# Fitting a minibinder to the loops of dihydrofolate reductase

The surface covered by this 77-residue minibinder lay on dihydrofolate reductase from Thermotogota, where loops rich in proline and glycine run beside a positively charged helix. All structures and binding outcomes here were computed, and none was measured.

Target sequence: MRKIIIAAVTVNGYLSHSETESSHWTSKADKRFFREATSGGRGVIIVGRKTYETIPGGLPGRQMVVLTTQPKCFPNTPGVVFRSDPVEIILTDMEAKGYTESWIAGGRQVYTLFLRKGYVDEIYLTVEPVLFDRGIPFLSELAQDTPLSLISQRLLDDQTVLLHYRTPFSGG

Starting binder: MVLEVLHIFDKNGDYVSVIGYHDEERDIYELKIFDQDQELKAKLTFKKLKDLRRVFKLIRKKAEENGYRTELILFIN

Computed backbone of the complex, before any changes:
């Protein structure tokens, strides 16, 4: 199963202005890319609780896993599962169900968790043509530098760049 | 606090989400409509839960009367 980070950042590396802000600020092109990349029924979307709370009820036609220490605090929600298990167990369960892609869609702590554990094969990074004065950075501490290999780059629109990287963990 | 979530689908499977909220700090109720790319299209504010519920039910009723498929994902009593 491919394990893929999907994220949008400012030129100066911010995801959002605050922990509670959604990705509403990103370009229409980024939003279209996200929907097209995560649609198709072969992928599962993995998010943290704070990110889920910006898209409550999940995304129709897409299976979502919400990482939370308190899964029982959430009502039963079609297409959404709330998990406190180790990410290894979650990824094994998703692969056993026939998913071929896991889309790690944030936030910062979830991106960092998967990278620290080496459970990321690829990164799609949208770079929005804006600088934030302050905000939530893409990552927390990774424990070590992680070199990436560029697979491709393209414009999503005339001002928005998509970068596609392979991690050193790919091919495991 | 999220109180209710409804998805409304057109014939092509494109959708909007209608989400009802309780802003507990201000003790007001909000109804927000997002497109399938999570862009906010409309926001209505109410002082009373009953008014939020009435408008939410009317939106669902009108969508169904116009032939749209609806899915109620969440409704907290």
């Amino acid at each position: 199963m491919r394990k893929i980070i999907i994220a949008a950042v400012t030129v100066n590396g911010y995801l959002s202005h605050s922990e509670t802000e959604s990705s509403h600020w990103t370009s229409k092109a980024d939003k279209r890319f996200f929907r097209e990349a995560t649609s198709g029924g072969r992928g599962v979307i993995i998010v943290g609780r704070k990110t889920y709370e910006t898209i409550p009820g999940g995304l129709p036609g897409r299976q979502m896993v919400v990482l939370t220490t308190q899964p029982k605090c959430f009502p039963n929600t079609p297409g959404v599962v709330f998990r406190s298990d180790p990410v290894e167990i979650i990824l094994t369960d998703m692969e056993a169900k026939g998913y071929t892609e896991s889309w790690i869609a944030g936030g910062r702590q979830v991106y960092t968790l998967f990278l620290r554990k080496g459970y990321v094969d690829e990164i799609y990074l949208t770079v929005e043509p804006v600088l934030f004065d302050r905000g939530i950075p893409f990552l927390s501490e990774l424990a070590q530098d992680t070199p990436l290999s560029l697979i491709s780059q393209r414009l999503l629109d005339d001002q928005t760049v998509l970068l596609h990287y392979r991690t050193p963990f790919s091919g495991g | 606090m999220v109180l209710e979530v409804l998805h409304i689908f057109d014939k092509n499977g494109d959708y909007v989400s209608v989400i009802g909220y309780h802003d507990e700090e201000r003790d007001i109720y909000e109804l927000k409509i997002f497109d399938q790319d999570q862009e906010l299209k409309a926001k209505l504010t109410f002082k009373k839960l009953k008014d939020l519920r009435r408008v939410f039910k009317l939106i669902r009723k009108k969508a169904e009367e116009n032939g749209y498929r609806t899915e109620l994902i969440l409704f907290i009593n």

At the start, the binder's strands lay against target Pro56, Gly57, Pro60 and Pro75, while one of its loops reached target Lys31 and Arg35. Each trial swapped binder residues in the best design so far and was compared with that design.

## Trial 1: E71Q

Binder Glu71, on strand 5, had no steady contact with the target. E71Q gave a better predicted binder and was kept. Gln71 rested on target Pro78, and binder His7 gained a hydrogen bond to the backbone of target Gly57. The benefit may have owed more to such adjustments across the sheet than to glutamine itself.

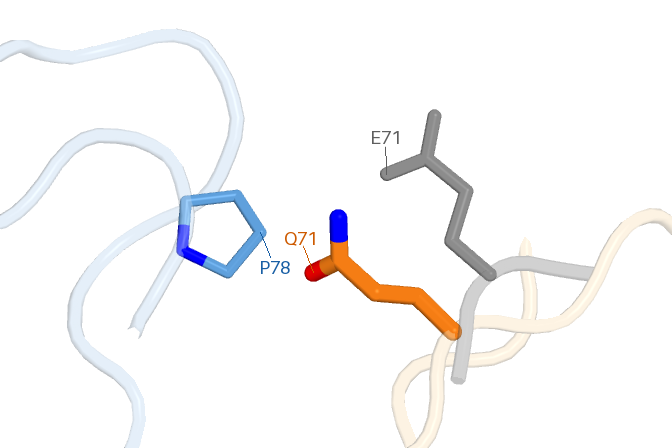
E71Q beside target Pro78, with the old side chain gray, the new one orange and the target blue. These views use one predicted model apiece and draw its polar contacts as dashes; the text counts only contacts that most of the models share.

## Trial 2: I73N

Binder Ile73, on strand 5, lay against target Gly57, Pro75, Thr77 and Pro78. In brief, the prediction for I73N was far worse. Asparagine only grazed the patch, and binder His7 lost its hydrogen bond. A polar amide was probably a poor substitute for nonpolar packing against proline rings.

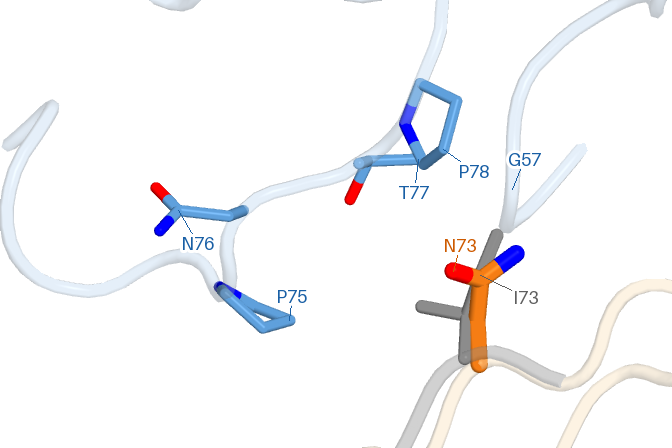
I73N with target Gly57 and Pro75 through Pro78.

## Trial 3: E4R/F9I/V55A

On binder strand 1, Phe9 touched target Pro60. Binder Glu4, on the same strand, and Val55, in the helix, had no steady target partner. Introduced together, the swaps improved the predicted affinity and were carried forward. Ile9 still met target Pro60, while binder Gln38 and Phe75 gained contacts with target Ile55 and Pro56, respectively. No single swap could be credited.

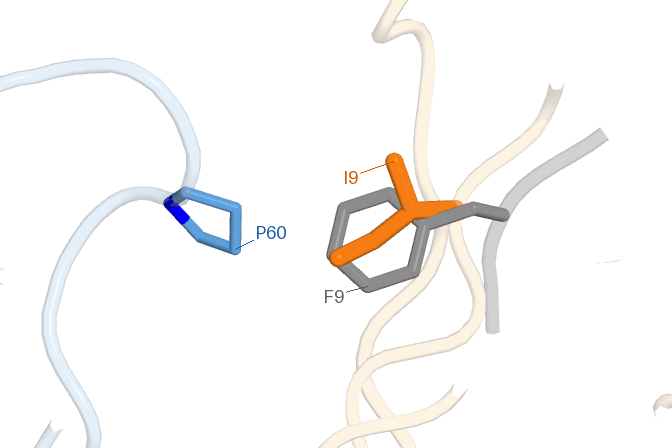
F9I beside target Pro60.

## Trial 4: H7V/D37P/I73V

Binder His7, on strand 1, hydrogen-bonded to target Gly57 and touched Pro60. The binder's loop residue Asp37 formed a salt bridge with target Arg35, and its Ile73 met target Pro75 and Thr77. There was reason to expect far weaker binding from these swaps. The variant could not be reliably placed on the target. Valine cannot make histidine's hydrogen bond, nor proline a salt bridge, so either loss may have contributed.

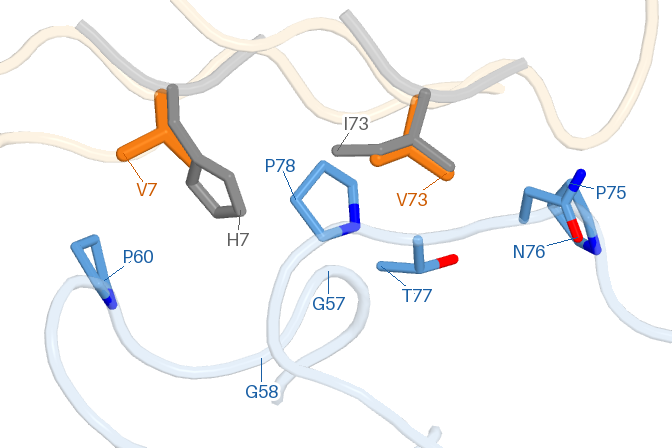
I73V and H7V near target Gly57, Pro60, Pro75 and Thr77.

## Trial 5: H7Y/Q36E/I73H

Binder His7 and Ile73 faced the target's two proline-bearing loops, while the binder's loop residue Gln36 leaned on target Arg35. H7Y/Q36E/I73H gave a far worse predicted binder. No dependable binding arrangement emerged. A larger ring at position 7 or a polar one at 73 may have spoiled the fit.

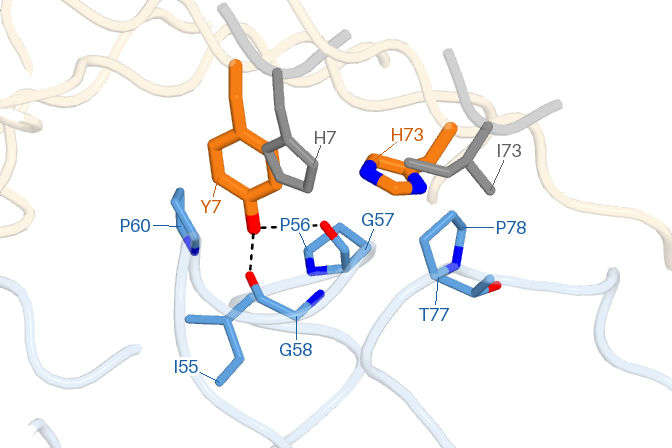
H7Y and I73H near target Gly57, Pro60, Thr77 and Pro78.

## Trial 6: K11A

Binder Lys11 sat in a loop without lasting target contact. In a word, the prediction for K11A was neutral, and the swap was not kept. Alanine made no steady contact either, suggesting that this side chain mattered little.

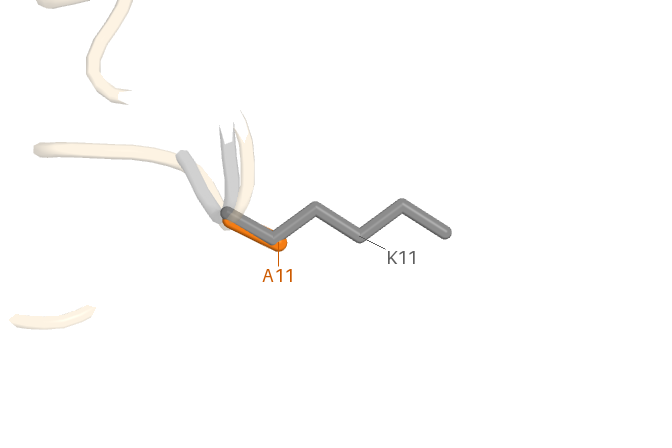
K11A, with no target residue near enough to draw.

## Trial 7: V5I

Binder Val5, on strand 1, fitted against target Pro56 and Gly57. Introduced into the binder, V5I severely compromised the predicted affinity. Ile5 kept only the proline contact, and binder His7, Ile19 and Gln38 each lost packing along the same target loop. One extra methylene group was apparently too much where the sheet approached the target's backbone.

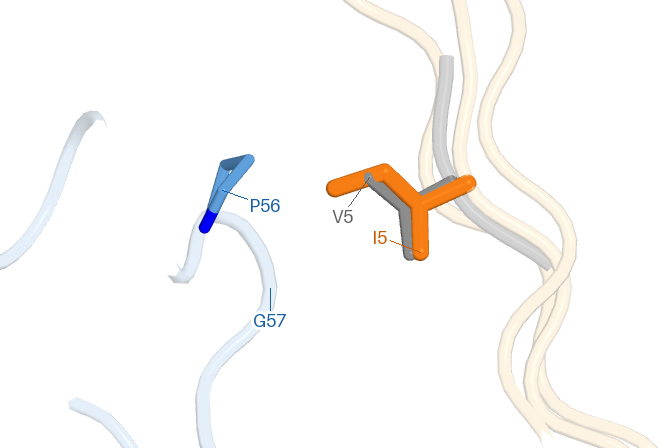
V5I beside target Pro56 and Gly57.

## Trial 8: Q36E/E39P/L74A/F75L

Binder Gln36 touched target Arg35, and its loop neighbor Glu39 paired with target Lys31. Near the binder's end, Leu74 brushed target Pro75, and Phe75 lay against target Tyr52, Pro56 and Pro75. These swaps were expected to make binding far weaker.

The binder shifted. Its Glu36 formed a salt bridge with target Arg35, but Pro39 and Ala74 made no steady contact, Leu75 reached only target Pro75 and Thr77, and binder His7 lost its hydrogen bond. New charge pairing apparently could not repay the disturbed fit.

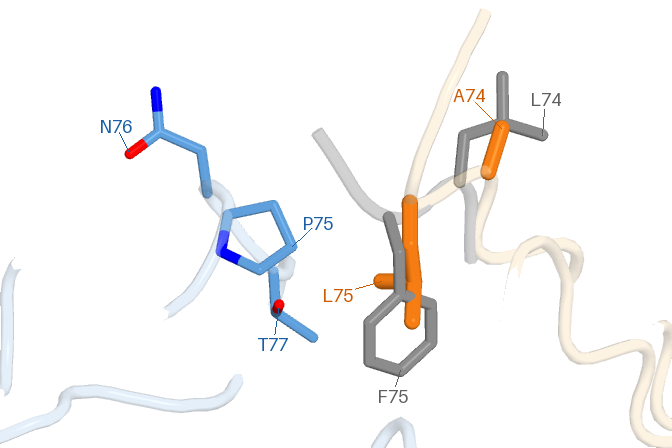
F75L and L74A near target Pro75, Asn76 and Thr77, with the old binder laid onto the new pose.

## Trial 9: Y15R

Binder Tyr15, on strand 2, covered target Leu59 and Pro60. Y15R gave a worse predicted binder. Arginine still touched the proline and hydrogen-bonded to the backbone of target Gly58, but binder His7 and Ile9 both lost target Pro60. The aromatic ring may have helped organize the packing around that proline.

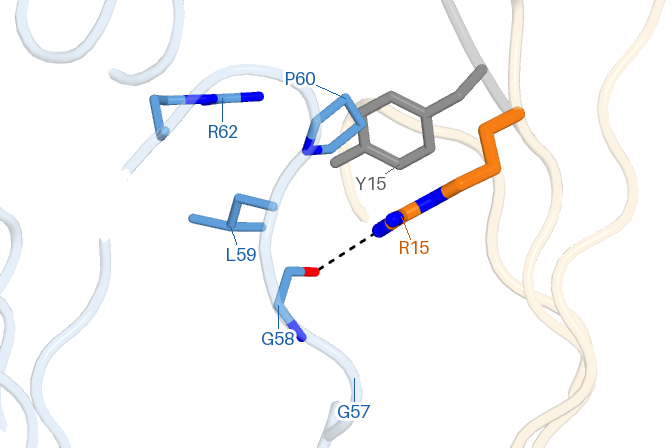
Y15R with target Gly58, Leu59, Pro60 and Arg62.

## Trial 10: Y15E/I19L/D37N/F75R

Binder Tyr15 and Phe75 lay on target prolines, Ile19 on strand 2 touched target Pro56, and binder Asp37 paired with target Arg35. In short, the computed outcome was far worse. The variant found no convincing position. Replacing two aromatic rings with charges while removing a salt bridge plausibly cost too much, although the effects could not be separated.

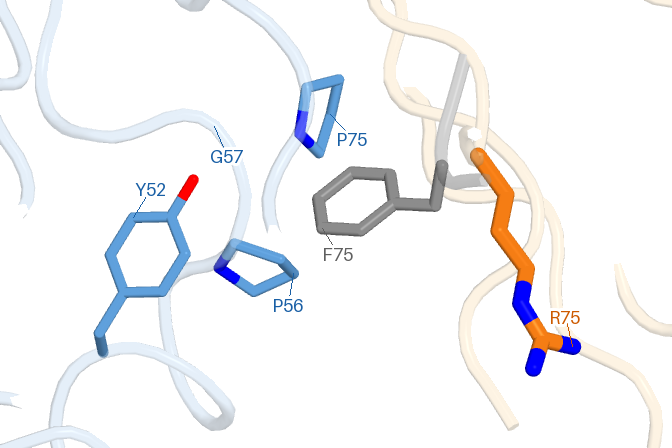
F75R near target Tyr52, Pro56 and Pro75, with the variant laid onto the earlier design's pose.

## Trial 11: Q36W/F75N/I76V

In the binder's loops, Gln36 met target Arg35, Phe75 met target Tyr52, Pro56 and Pro75, and Ile76 had no steady partner. Together, the swaps greatly reduced the predicted affinity. The binder's placement became uncertain. Losing the phenyl ring between the target's loops was one possible cause, and tryptophan's bulk another.

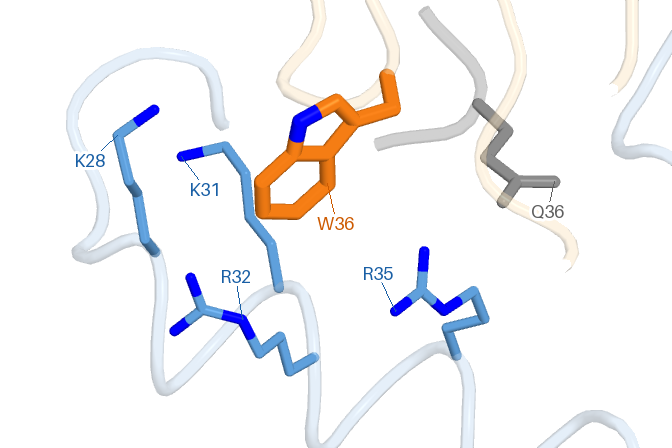
Q36W with target Lys28, Lys31, Arg32 and Arg35.

## Trial 12: K11A/I19R/I28V/I76V

Binder Ile19 touched target Pro56, whereas binder Lys11, Ile76 and strand 3's Ile28 made no steady target contact. There was reason to expect stronger binding, and all four swaps were kept. Arg19 preserved the proline contact and added a hydrogen bond to the backbone of target Thr54. Arginine can pack with its stem and bond with its tip, a plausible explanation, although I19R was not tested alone.

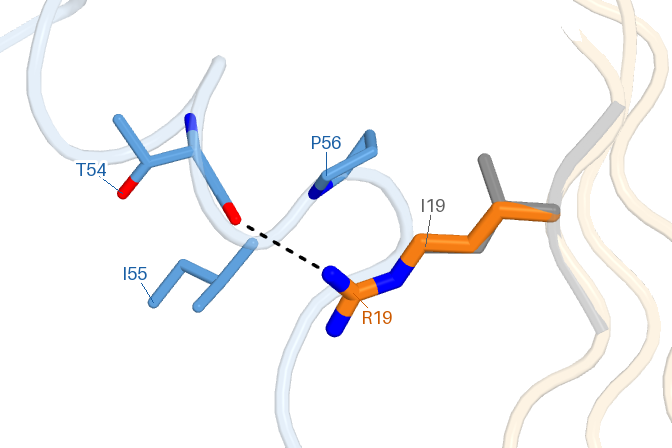
I19R beside target Thr54, Ile55 and Pro56.

## Trial 13: I9F/Q36M/T45V/F75Y

Binder Ile9 touched target Pro60, binder Gln36 met target Arg35, and binder Phe75 spanned target Pro56 and Pro75. Thr45, on binder strand 4, had no steady partner. The combination gave a worse predicted binder. Tyr75 hydrogen-bonded to target Tyr52 and Gly57, and the Met36 backbone to target Arg62, while binder Arg19 traded its bond to target Thr54 for one to Pro56. These contacts did not readily explain the decline.

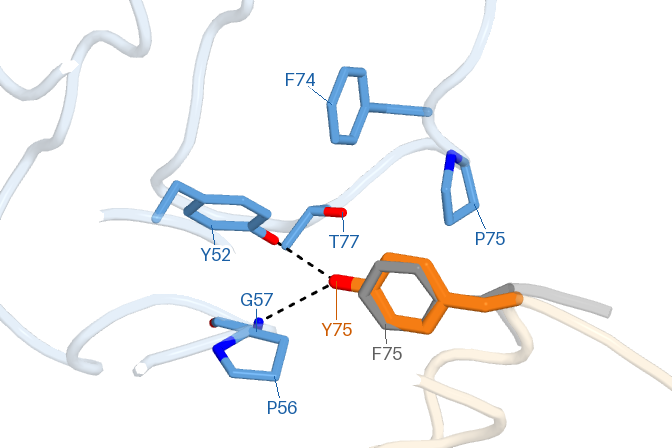
F75Y with target Tyr52, Pro56, Gly57 and Pro75.

## Trial 14: H7R/R19G/D37E/Q38Y

Binder His7 and Arg19 bonded to the target's backbone, while binder Asp37 and Gln38 met target Arg35 and Ile55, respectively. Put briefly, the prediction was far worse. No trustworthy complex emerged, perhaps because both backbone-binding side chains were replaced at once. Glycine also tends to destabilize strands.

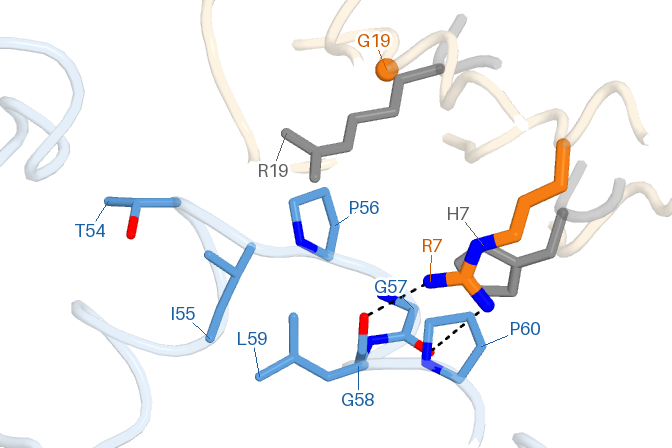
H7R and R19G along target Thr54 through Pro60.

## Trial 15: Q36M/K43L/L44R/N77Q

Binder Gln36 rested on target Arg35. The binder's Lys43 and Leu44, on strand 4, and its terminal Asn77 had no lasting target contact. With these swaps, the predicted affinity was conserved, and none was kept. Only Met36 held a contact, again with target Arg35, so the glutamine amide seemed dispensable.

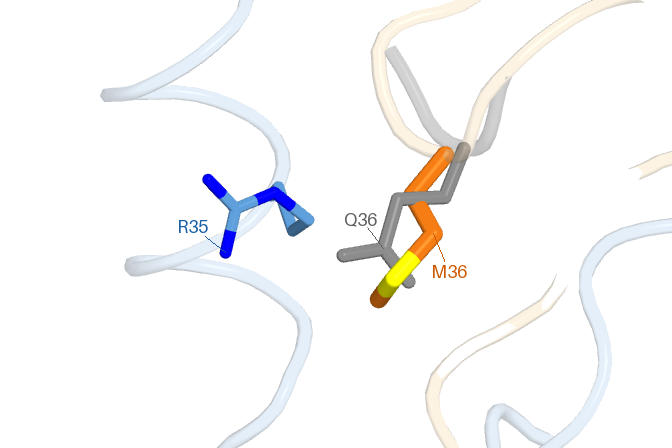
Q36M beside target Arg35.

## Trial 16: Q71E

Binder Gln71 lay on target Pro78. Restoring glutamate was expected to make binding neither stronger nor weaker, and glutamine stayed. Glu71 now touched the same proline, suggesting that glutamine's earlier advantage depended on the surrounding design.

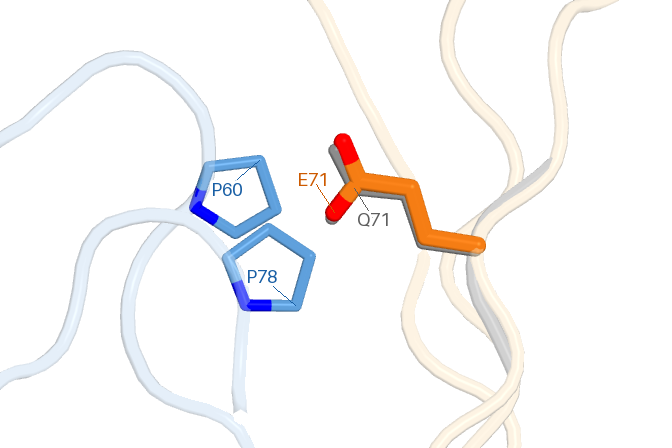
Q71E with target Pro60 and Pro78.

## Trial 17: E39A

Binder Glu39 formed a salt bridge with target Lys31. E39A gave essentially no change in predicted binding and was not kept. Alanine lost the contact, which was probably worth little, as is common for charge pairs exposed to water.

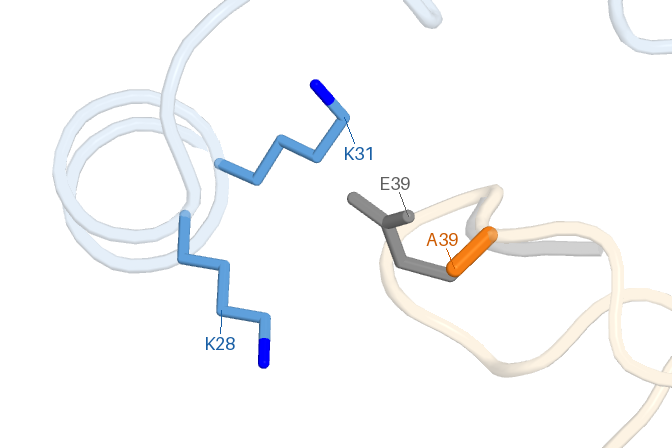
E39A near target Lys28 and Lys31.

## E4R/F9I/K11A/I19R/I28V/V55A/E71Q/I76V

The overall best design came from trial 12 and included the swaps of trials 1 and 3. It was predicted to bind far better than the start, with a confidently modelled interface.

Final binder: MVLRVLHIIDANGDYVSVRGYHDEERDVYELKIFDQDQELKAKLTFKKLKDLRRAFKLIRKKAEENGYRTQLILFVN

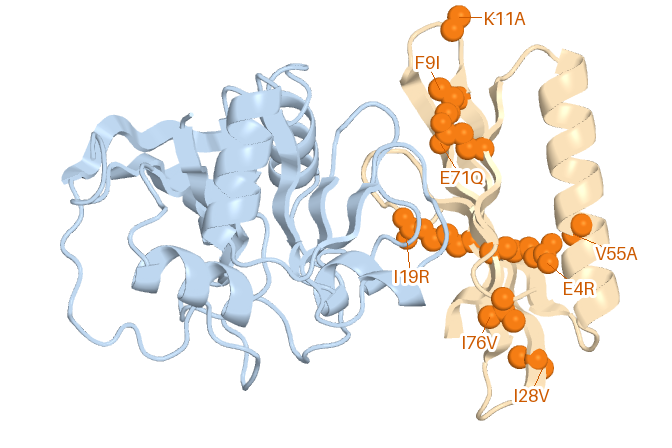
The final complex, with the target pale blue, the binder pale orange and side chains that differ from the start as orange spheres.

The predictions favored close, largely nonpolar packing on the target's prolines. The binder supplied a small Val5 against target Pro56, Ile9 and an aromatic Tyr15 against target Pro60, and a hydrophobic Ile73 against target Pro75. Single swaps gave the clearest warnings: avoid extra bulk at binder position 5, arginine at 15 and a small polar residue at 73.

The favored design also used binder His7 and Arg19 to hydrogen-bond to the target's loop backbone, Phe75 to span its loops, and an acidic Asp37 to pair with target Arg35. Every variant that replaced one of these was predicted to be worse, though each carried other swaps too. Binder positions 11, 36, 39 and 71 tolerated some change. Overall, the predictions favored adding polar contacts only where the existing fit against the loops survived.